Scientist: The binder covers a surface made of several helices and a neighbouring stretch of strand and loop. The target is ribosomal RNA small subunit methyltransferase G from Alphaproteobacteria, possibly just one domain of it.

The target's sequence is: MSGLRAHVAVLGRWRRKMNLVAAKSFEDVWRRHVLDSAQLAALIPPAAENIVDMGSGAGFPGLVLAAVIPARVTLIESNGRKCAFLRRAAREMGVKVEIIHGRIENVANPEACLADAVTARALAPLDRLLALAGPLLRGGGKGPGFCLFAKGKTWQEELTLARKHWKLSVTPIPSFSDHAGMVLKVENFEHR

Our starting point, a 63-residue minibinder, is: MRRALRRSLERYRRLVREGGFSREGRRVVRGWPWNTPEARRRRRALRRLAVRVLREMEEELRR

Here is the predicted structure of the unmutated complex.
Amino acid sequence: MSGLRAHVAVLGRWRRKMNLVAAKSFEDVWRRHVLDSAQLAALIPPAAENIVDMGSGAGFPGLVLAAVIPARVTLIESNGRKCAFLRRAAREMGVKVEIIHGRIENVANPEACLADAVTARALAPLDRLLALAGPLLRGGGKGPGFCLFAKGKTWQEELTLARKHWKLSVTPIPSFSDHAGMVLKVENFEHR
Amino acid sequence: MRRALRRSLERYRRLVREGGFSREGRRVVRGWPWNTPEARRRRRALRRLAVRVLREMEEELRR
Repeated sequence: MSGLRAHVAVLGRWRRKMNLVAAKSFEDVWRRHVLDSAQLAALIPPAAENIVDMGSGAGFPGLVLAAVIPARVTLIESNGRKCAFLRRAAREMGVKVEIIHGRIENVANPEACLADAVTARALAPLDRLLALAGPLLRGGGKGPGFCLFAKGKTWQEELTLARKHWKLSVTPIPSFSDHAGMVLKVENFEHR
Repeated sequence: MRRALRRSLERYRRLVREGGFSREGRRVVRGWPWNTPEARRRRRALRRLAVRVLREMEEELRR
């Protein structure tokens, strides 16, 4: 069984006892979660060695990335029950990930991450995501490390607001999986 | 689950055939500075990855 099918299978069993994904979204899990996550792999250069996923939840995008690219993936999740799910899913998928149980802003040694890319989906507004991601990134937001944030139809408004506090370079990339979705690739950001 | 998967697969095959990006998204982004040869290469890579995922869906439906 491939890692992706194993992830969906474990999710199907565990979601009955926990709020991992909305029940309606699980009816279309391959598009709404798996494909939505996997598309990020095309935006991560082959040379990338370290990926950090903020607020991993049910493992989207973090576990999917661990299954489809060779980079080391670290998952940061504050909810202990979700961390237990992530550990079980990773074992059944046959992927190695590091799981940090804690709040992102409380990571004790962020330099140990030195992420080439930081990912997040459905976690926080863009302004807040940049503040959380900077300490985790190789280069601290000034490159070469970059962010990939999955956003919905309000991404332009979020970008306008973030630019009040941040100098940043953004490449918007339309979602393959959702016509209203947008992936924001964010590079070279600095607090004003 | 199997019925929903079959319907999802039919939609995803159509999306792959049509280039994988939404019509609205393609219009917004096509004029942005990422419509370079590198950006076109990335779009092709996205399509290939979407095909790999769709093959996983097909394999699951056969089980």

Colleague: Every structure and binding effect we discuss is computed, not measured. Each design adds swaps to the baseline, meaning the best binder so far, and is judged against it.

Scientist: Do L49W and E56W, both in the binder's third helix, make it a weaker binder?

Colleague: Yes, it is predicted to be weaker. In the baseline, Leu49 rests on the target's Ala41, while Glu56 hydrogen-bonds to the target's Ser2, forms a salt bridge with Arg5 and touches Leu4 and Trp30. Two tryptophans add bulk and remove that charge pairing, but no reliable pose emerges to show which matters.

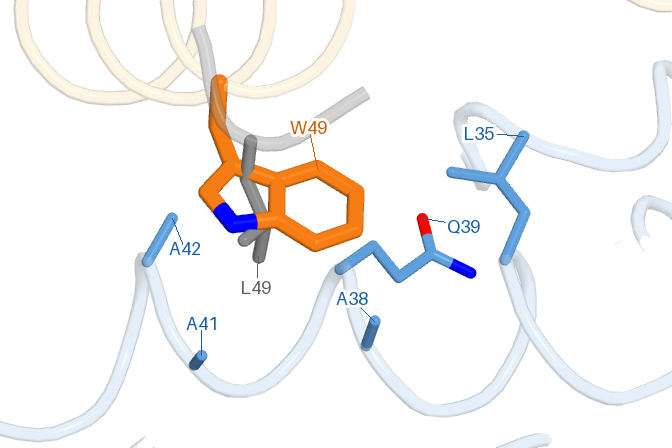
L49W near the target's Ala38, Ala41 and Ala42, with the old side chain gray, the new one orange and target residues blue. Throughout, dashed lines are the polar contacts of just the one model drawn; the discussion ignores those that don't recur across predictions.

Scientist: Do R11M in the first helix and A50F in the third reduce the binder's hold?

Colleague: Yes, the predicted hold is reduced. Methionine cannot keep Arg11's salt bridge to the target's Asp28, and Ala50 already touches the target's Phe176, so a ring may not fit. The new pose is too uncertain to check.

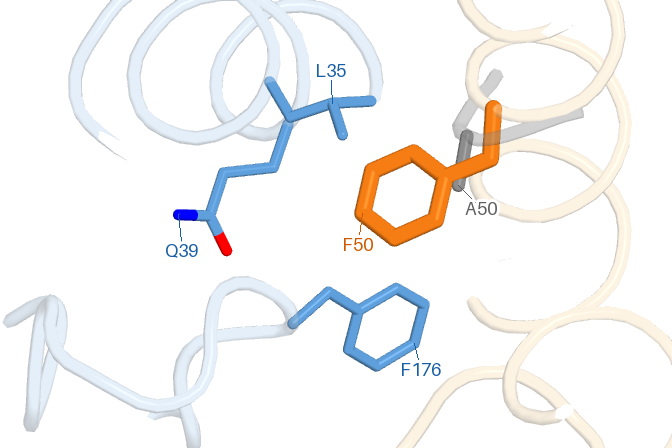
A50F beside the target's Leu35, Gln39 and Phe176.

Scientist: Does binding get worse or better with Y12D in the first helix and V29I in a loop?

Colleague: Worse, most likely. Tyr12 lies against the target's Leu35, and Val29 against its Met182. Aspartate would put a negative charge near the target's Asp28, which might repel it, though there is no dependable pose and isoleucine could also contribute.

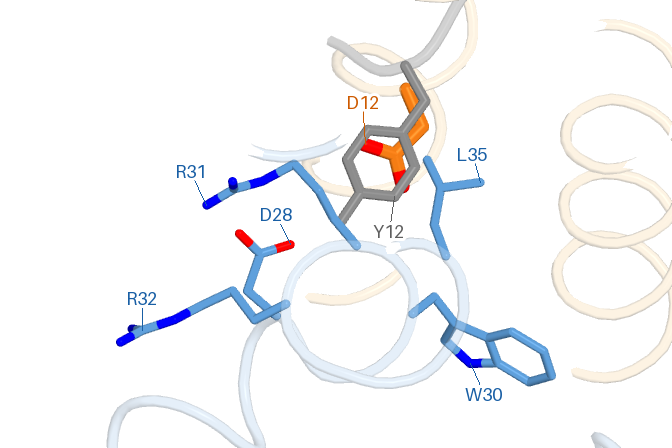
Y12D with the target's Asp28, Arg31 and Leu35.

Scientist: How would E24A in the second helix and V53M in the third change the interaction?

Colleague: They are expected to weaken it. Glu24 only grazes the target's His179, whereas Val53 sits on its Leu35. The longer methionine might crowd that spot, but the binder cannot be placed with confidence.

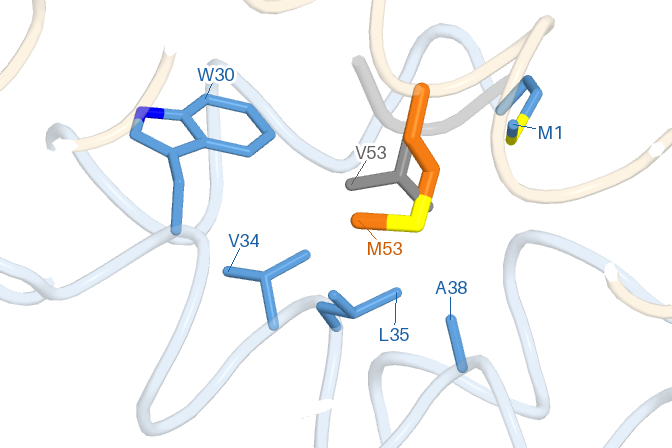
V53M near the target's Val34, Leu35 and Ala38.

Scientist: Do S22T in the second helix and R42Y in the third make a weaker binder?

Colleague: No, a far stronger one in the prediction. Where Arg42 touches the target's Leu43, Tyr42 also reaches Ala42 and Ile173. An aromatic ring plausibly suits that nonpolar patch better than a charged group. Ser22 touches the target's His179, but Thr22 finds no lasting partner. Elsewhere, the binder's Leu49 gains the target's Val68, while contacts to the target's Asp28, Phe26 and Pro174 drop away. Credit belongs to the pair, and both swaps enter the baseline.

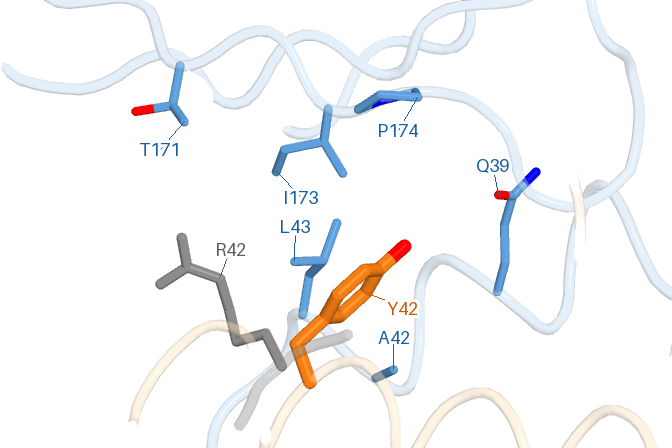
R42Y with the target's Ala42, Leu43 and Ile173.

Scientist: Do L15Y in the first helix and M57L in the third loosen the hold?

Colleague: Yes, the modelled hold is greatly reduced. Tyr15 meets the target's Phe176 just as Leu15 does, and Leu57 meets the target's Trp30 just as Met57 does. The contacts don't explain the loss.

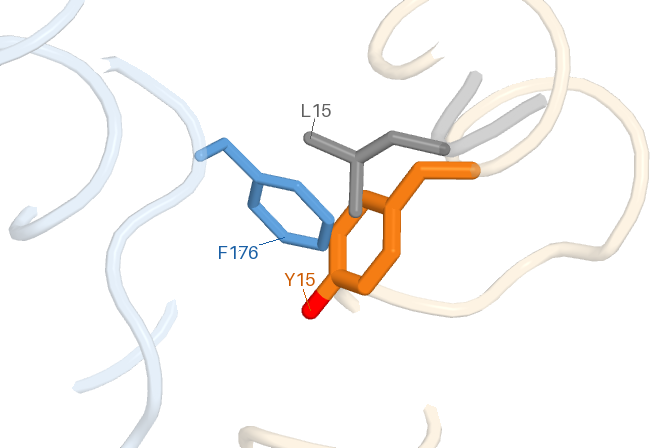
L15Y beside the target's Phe176, with the old binder superimposed on the new pose.

Scientist: Is binding worse or better if M57L comes with R63K, at the binder's tip?

Colleague: Much worse, by prediction. Leu57 again keeps the target's Trp30, and Lys63 gives up only Arg63's faint contact with the target's Met1. Two large losses sharing M57L suggest that branching there is awkward, though neither isolates it.

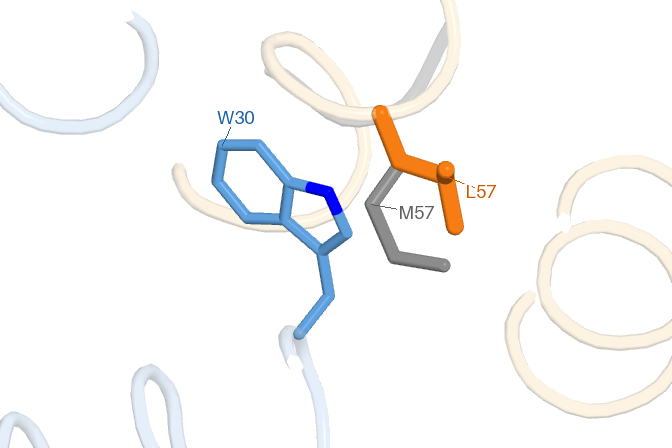
M57L against the target's Trp30.

Scientist: How would S8N in the first helix and E56P in the third affect the interaction?

Colleague: They are predicted to weaken it sharply. Asn8 keeps Ser8's hydrogen bond to the target's Asp28 and adds contact with Arg31. Pro56 still touches Glu56's neighbours, but loses the hydrogen bond to the target's Ser2 and the salt bridge to Arg5. Proline also lacks the backbone hydrogen a helix relies on, so it is the likelier cause.

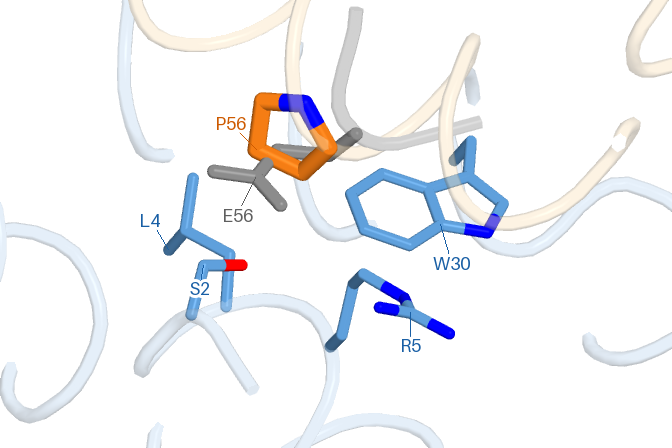
E56P with the target's Ser2, Leu4, Arg5 and Trp30.

Scientist: Do F21Y in the second helix and L46F in the third make the binder weaker?

Colleague: Yes, weaker in the model. Phe21 brushes the target's Pro174 and Phe176, while Tyr21 settles against Phe176, Asp178 and His179. Phe46 keeps Leu46's contacts with the target's Gln39 and Phe176 but trades Ala42 for Leu35, and the binder's Ala50 loses the target's Phe176. The larger ring at 46 may disturb the packing nearby.

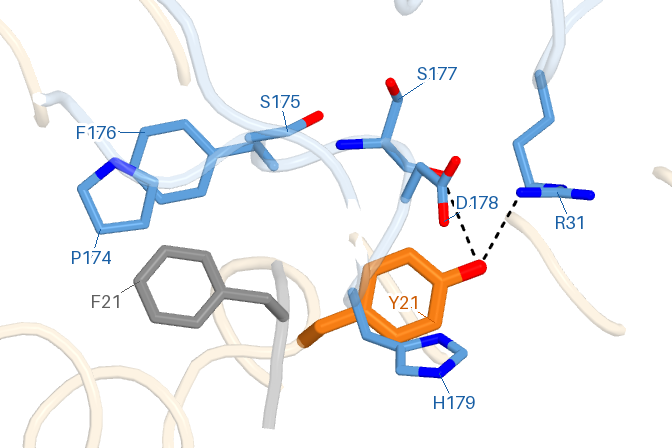
F21Y beside the target's Phe176, Asp178 and His179.

Scientist: Do F21E and E56A reduce the hold?

Colleague: Yes, the computed hold is reduced. Glu21 loses even the light contacts of Phe21. Ala56 retains only the target's Trp30, giving up Glu56's polar bonds, and the binder's Tyr42 loses the target's Ile173. The binder's Glu59 picks up a salt bridge to the target's Arg5, but apparently that is not enough.

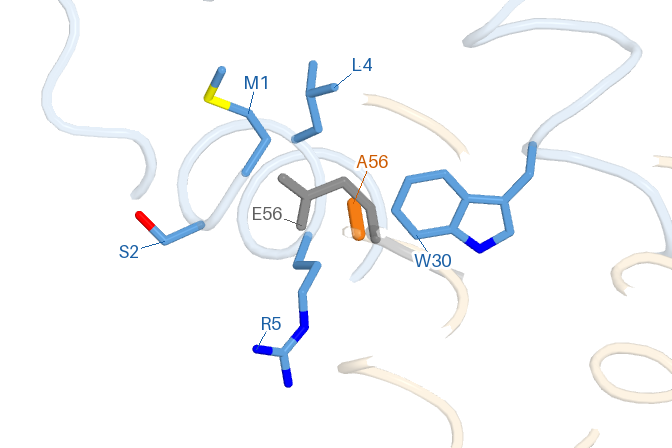
E56A near the target's Ser2, Arg5 and Trp30.

Scientist: Does binding get worse or better with Y42D and E59W, both in the third helix?

Colleague: Worse, most likely. Asp42 keeps the target's Leu43 but loses Tyr42's reach to Ala42 and Ile173, consistent with a patch that prefers a large uncharged group. Trp59 touches the target's Arg5 as Glu59 does, but offers no opposite charge.

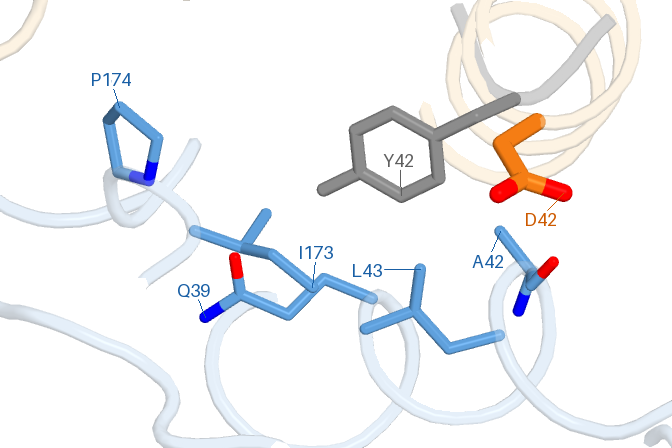
Y42D with the target's Ala42, Leu43 and Ile173.

Scientist: How would A50G and M57I, in that same helix, change the interaction?

Colleague: They are expected to weaken it greatly. Glycine removes the methyl group that meets the target's Phe176 and tends to destabilize helices. Isoleucine puts a branched side chain where Met57 meets the target's Trp30. Either could matter, and no trustworthy pose is available.

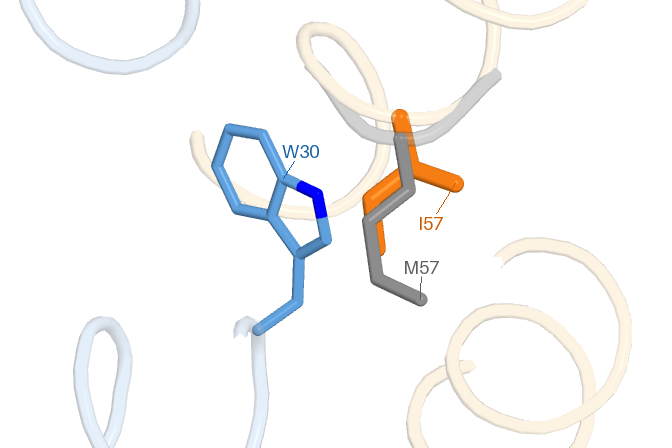
M57I beside the target's Trp30.

Scientist: Do M57Q and R62A, near the end of the third helix, make a weaker binder?

Colleague: Yes, it is predicted to be weaker. Gln57 keeps Met57's contact with the target's Trp30, and the binder's Glu60 gains a hydrogen bond to that residue. Neither Arg62 nor Ala62 engages the target steadily. The binder's Tyr12 and Arg52 lose the target's Arg31 and Val68 respectively, but the contacts give no clear cause.

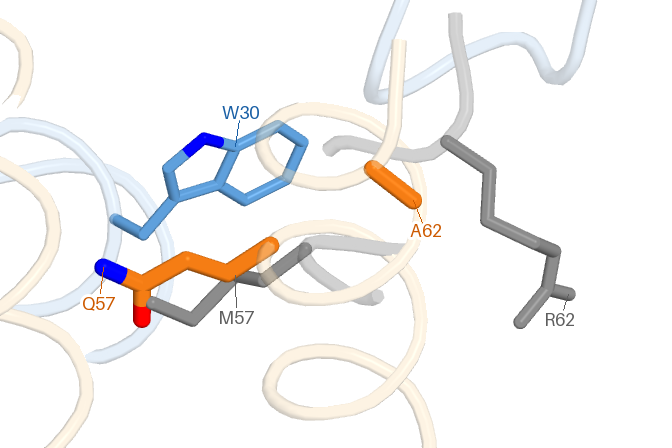
M57Q and R62A, with the target's Trp30.

Scientist: Do R30E in the binder's loop and E60K in its third helix loosen the hold?

Colleague: Yes, the predicted hold is much reduced. The binder's Arg30 has no regular partner, and Glu60 just skims the target's Arg5. Lysine there could repel that arginine, but with both charges reversed and the pose unresolved, this is a guess.

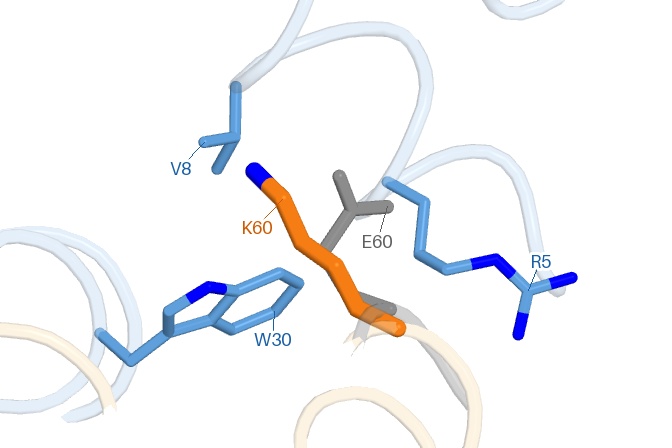
E60K near the target's Arg5, Val8 and Trp30.

Scientist: Is binding worse or better with E56W and E59Y?

Colleague: Far worse, according to the prediction. Both glutamates touch the target's Arg5 in the baseline, and Glu56 also bonds to its Ser2. Aromatic rings remove both negative charges, which probably suits this spot poorly, although the model finds no convincing pose.

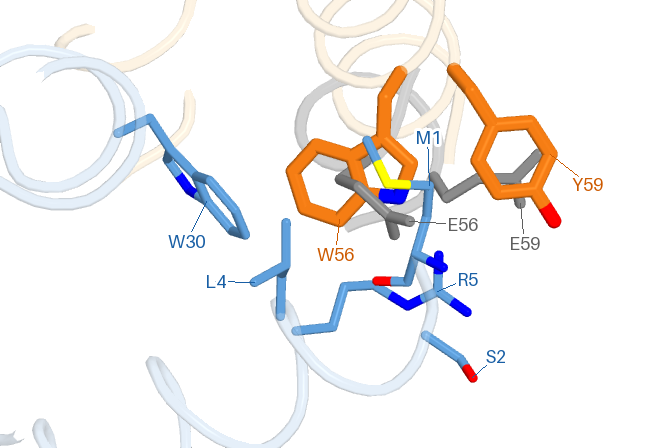
E56W and E59Y with the target's Ser2, Leu4, Arg5 and Trp30.

Scientist: How would L5F in the first helix, together with L46F, change the interaction?

Colleague: They are predicted to weaken it a great deal. Phe5 stays on the target's Trp30, like Leu5. Phe46 again trades the target's Ala42 for Leu35, and the binder's Ala50 again loses the target's Phe176. That repetition suggests leucine fits position 46 better, though Phe5 may share the blame.

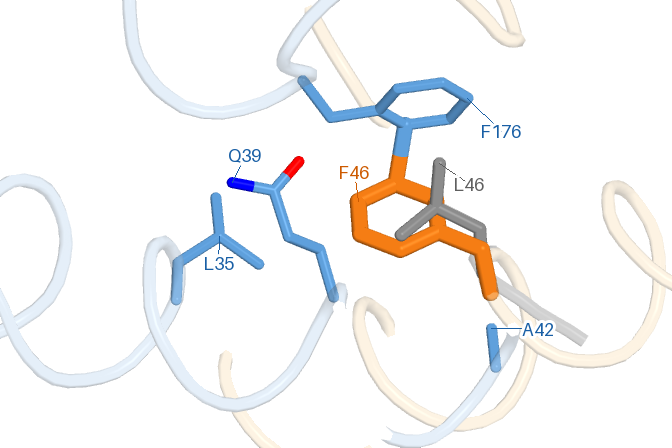
L46F among the target's Leu35, Gln39, Ala42 and Phe176.

Scientist: Do L5Y and the loop swap W32V make the binder weaker?

Colleague: Yes, weaker in the model. Tyr5 only brushes the target's Trp30, where Leu5 packs against it. Val32 loses Trp32's light contacts with the target's Pro172 and Ile173, and the binder's Tyr42 also loses that isoleucine. Thinner packing at both sites may account for it.

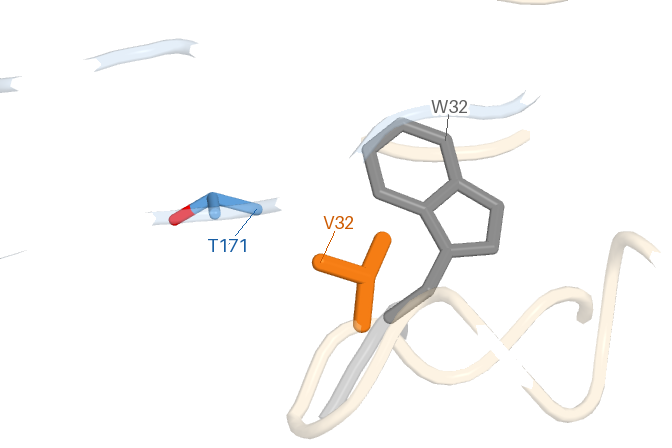
W32V near the target's Thr171, with the old binder superimposed on the new pose.

Scientist: Do Y12N and M57Q reduce the hold?

Colleague: No, the predicted hold becomes firmer. Tyr12 rests on the target's Arg31 and Leu35, whereas Asn12 hydrogen-bonds to its Asp28. A neutral amide can donate that bond, which the aspartate tried earlier normally cannot. Gln57 stays on the target's Trp30. The binder's Leu15 leaves the target's Phe176, while Phe21 forms a backbone-to-backbone hydrogen bond with it and packs against the target's Ser177 and Asp178. Since M57Q fares worse alongside R62A, Asn12 is a plausible source of the gain, but it is not isolated. Both swaps are kept.

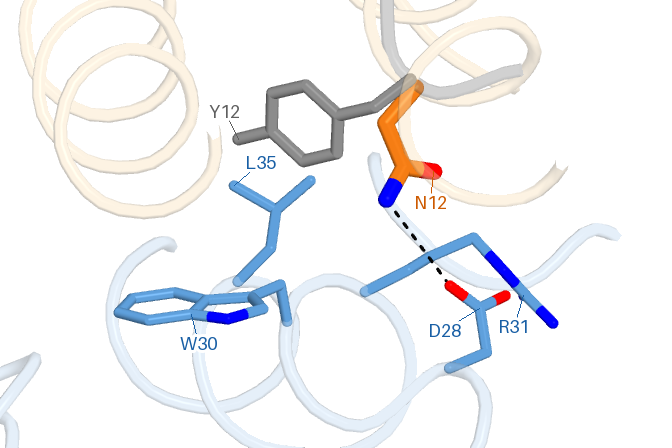
Y12N with the target's Asp28, Arg31 and Leu35.

Scientist: Which design is best overall?

Colleague: That one, carrying Y12N, S22T, R42Y and M57Q. It is predicted to bind far better than the start, with a confidently modelled interface.

Its sequence is: MRRALRRSLERNRRLVREGGFTREGRRVVRGWPWNTPEARRYRRALRRLAVRVLREQEEELRR

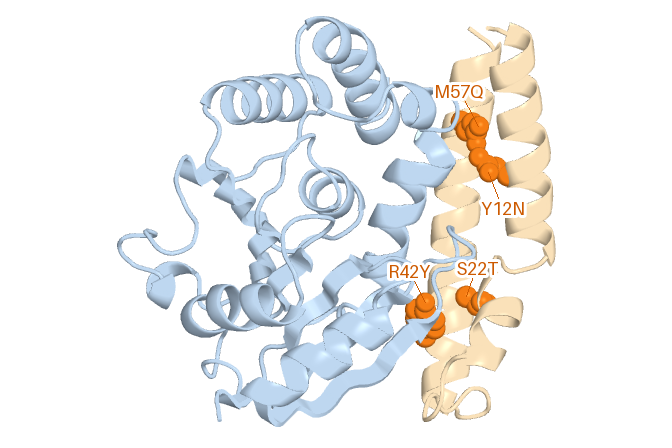
The whole final complex, with the target pale blue, the binder pale orange and side chains that differ from the start as orange spheres.

Scientist: So what does this target want from a binder?

Colleague: The predictions favor nonpolar packing flanked by well-matched polar groups. On the binder, that means an aromatic Tyr42 over the target's Ala42, Leu43 and Ile173, followed by modest side chains at Leu46, Leu49, Ala50 and Val53. The binder's Phe21 and Thr22 meet the target's loop around Phe176, while Val29, Trp32 and Trp34 cover the adjoining strand.

For the polar sites, they favor hydrogen-bond donors and positive charge facing the target's Asp28, supplied by Ser8, Arg11 and Asn12. They also favor Glu56 against the target's Ser2 and Arg5, and an unbranched side chain at binder position 57 against the target's Trp30.

Since swaps come in pairs, the warnings are inferences. The predictions disfavor replacing the binder's Glu56, putting aspartate at 12 or 42, branching at 57, adding rings at 5, 46, 49 or 50, and placing proline or glycine in the third helix.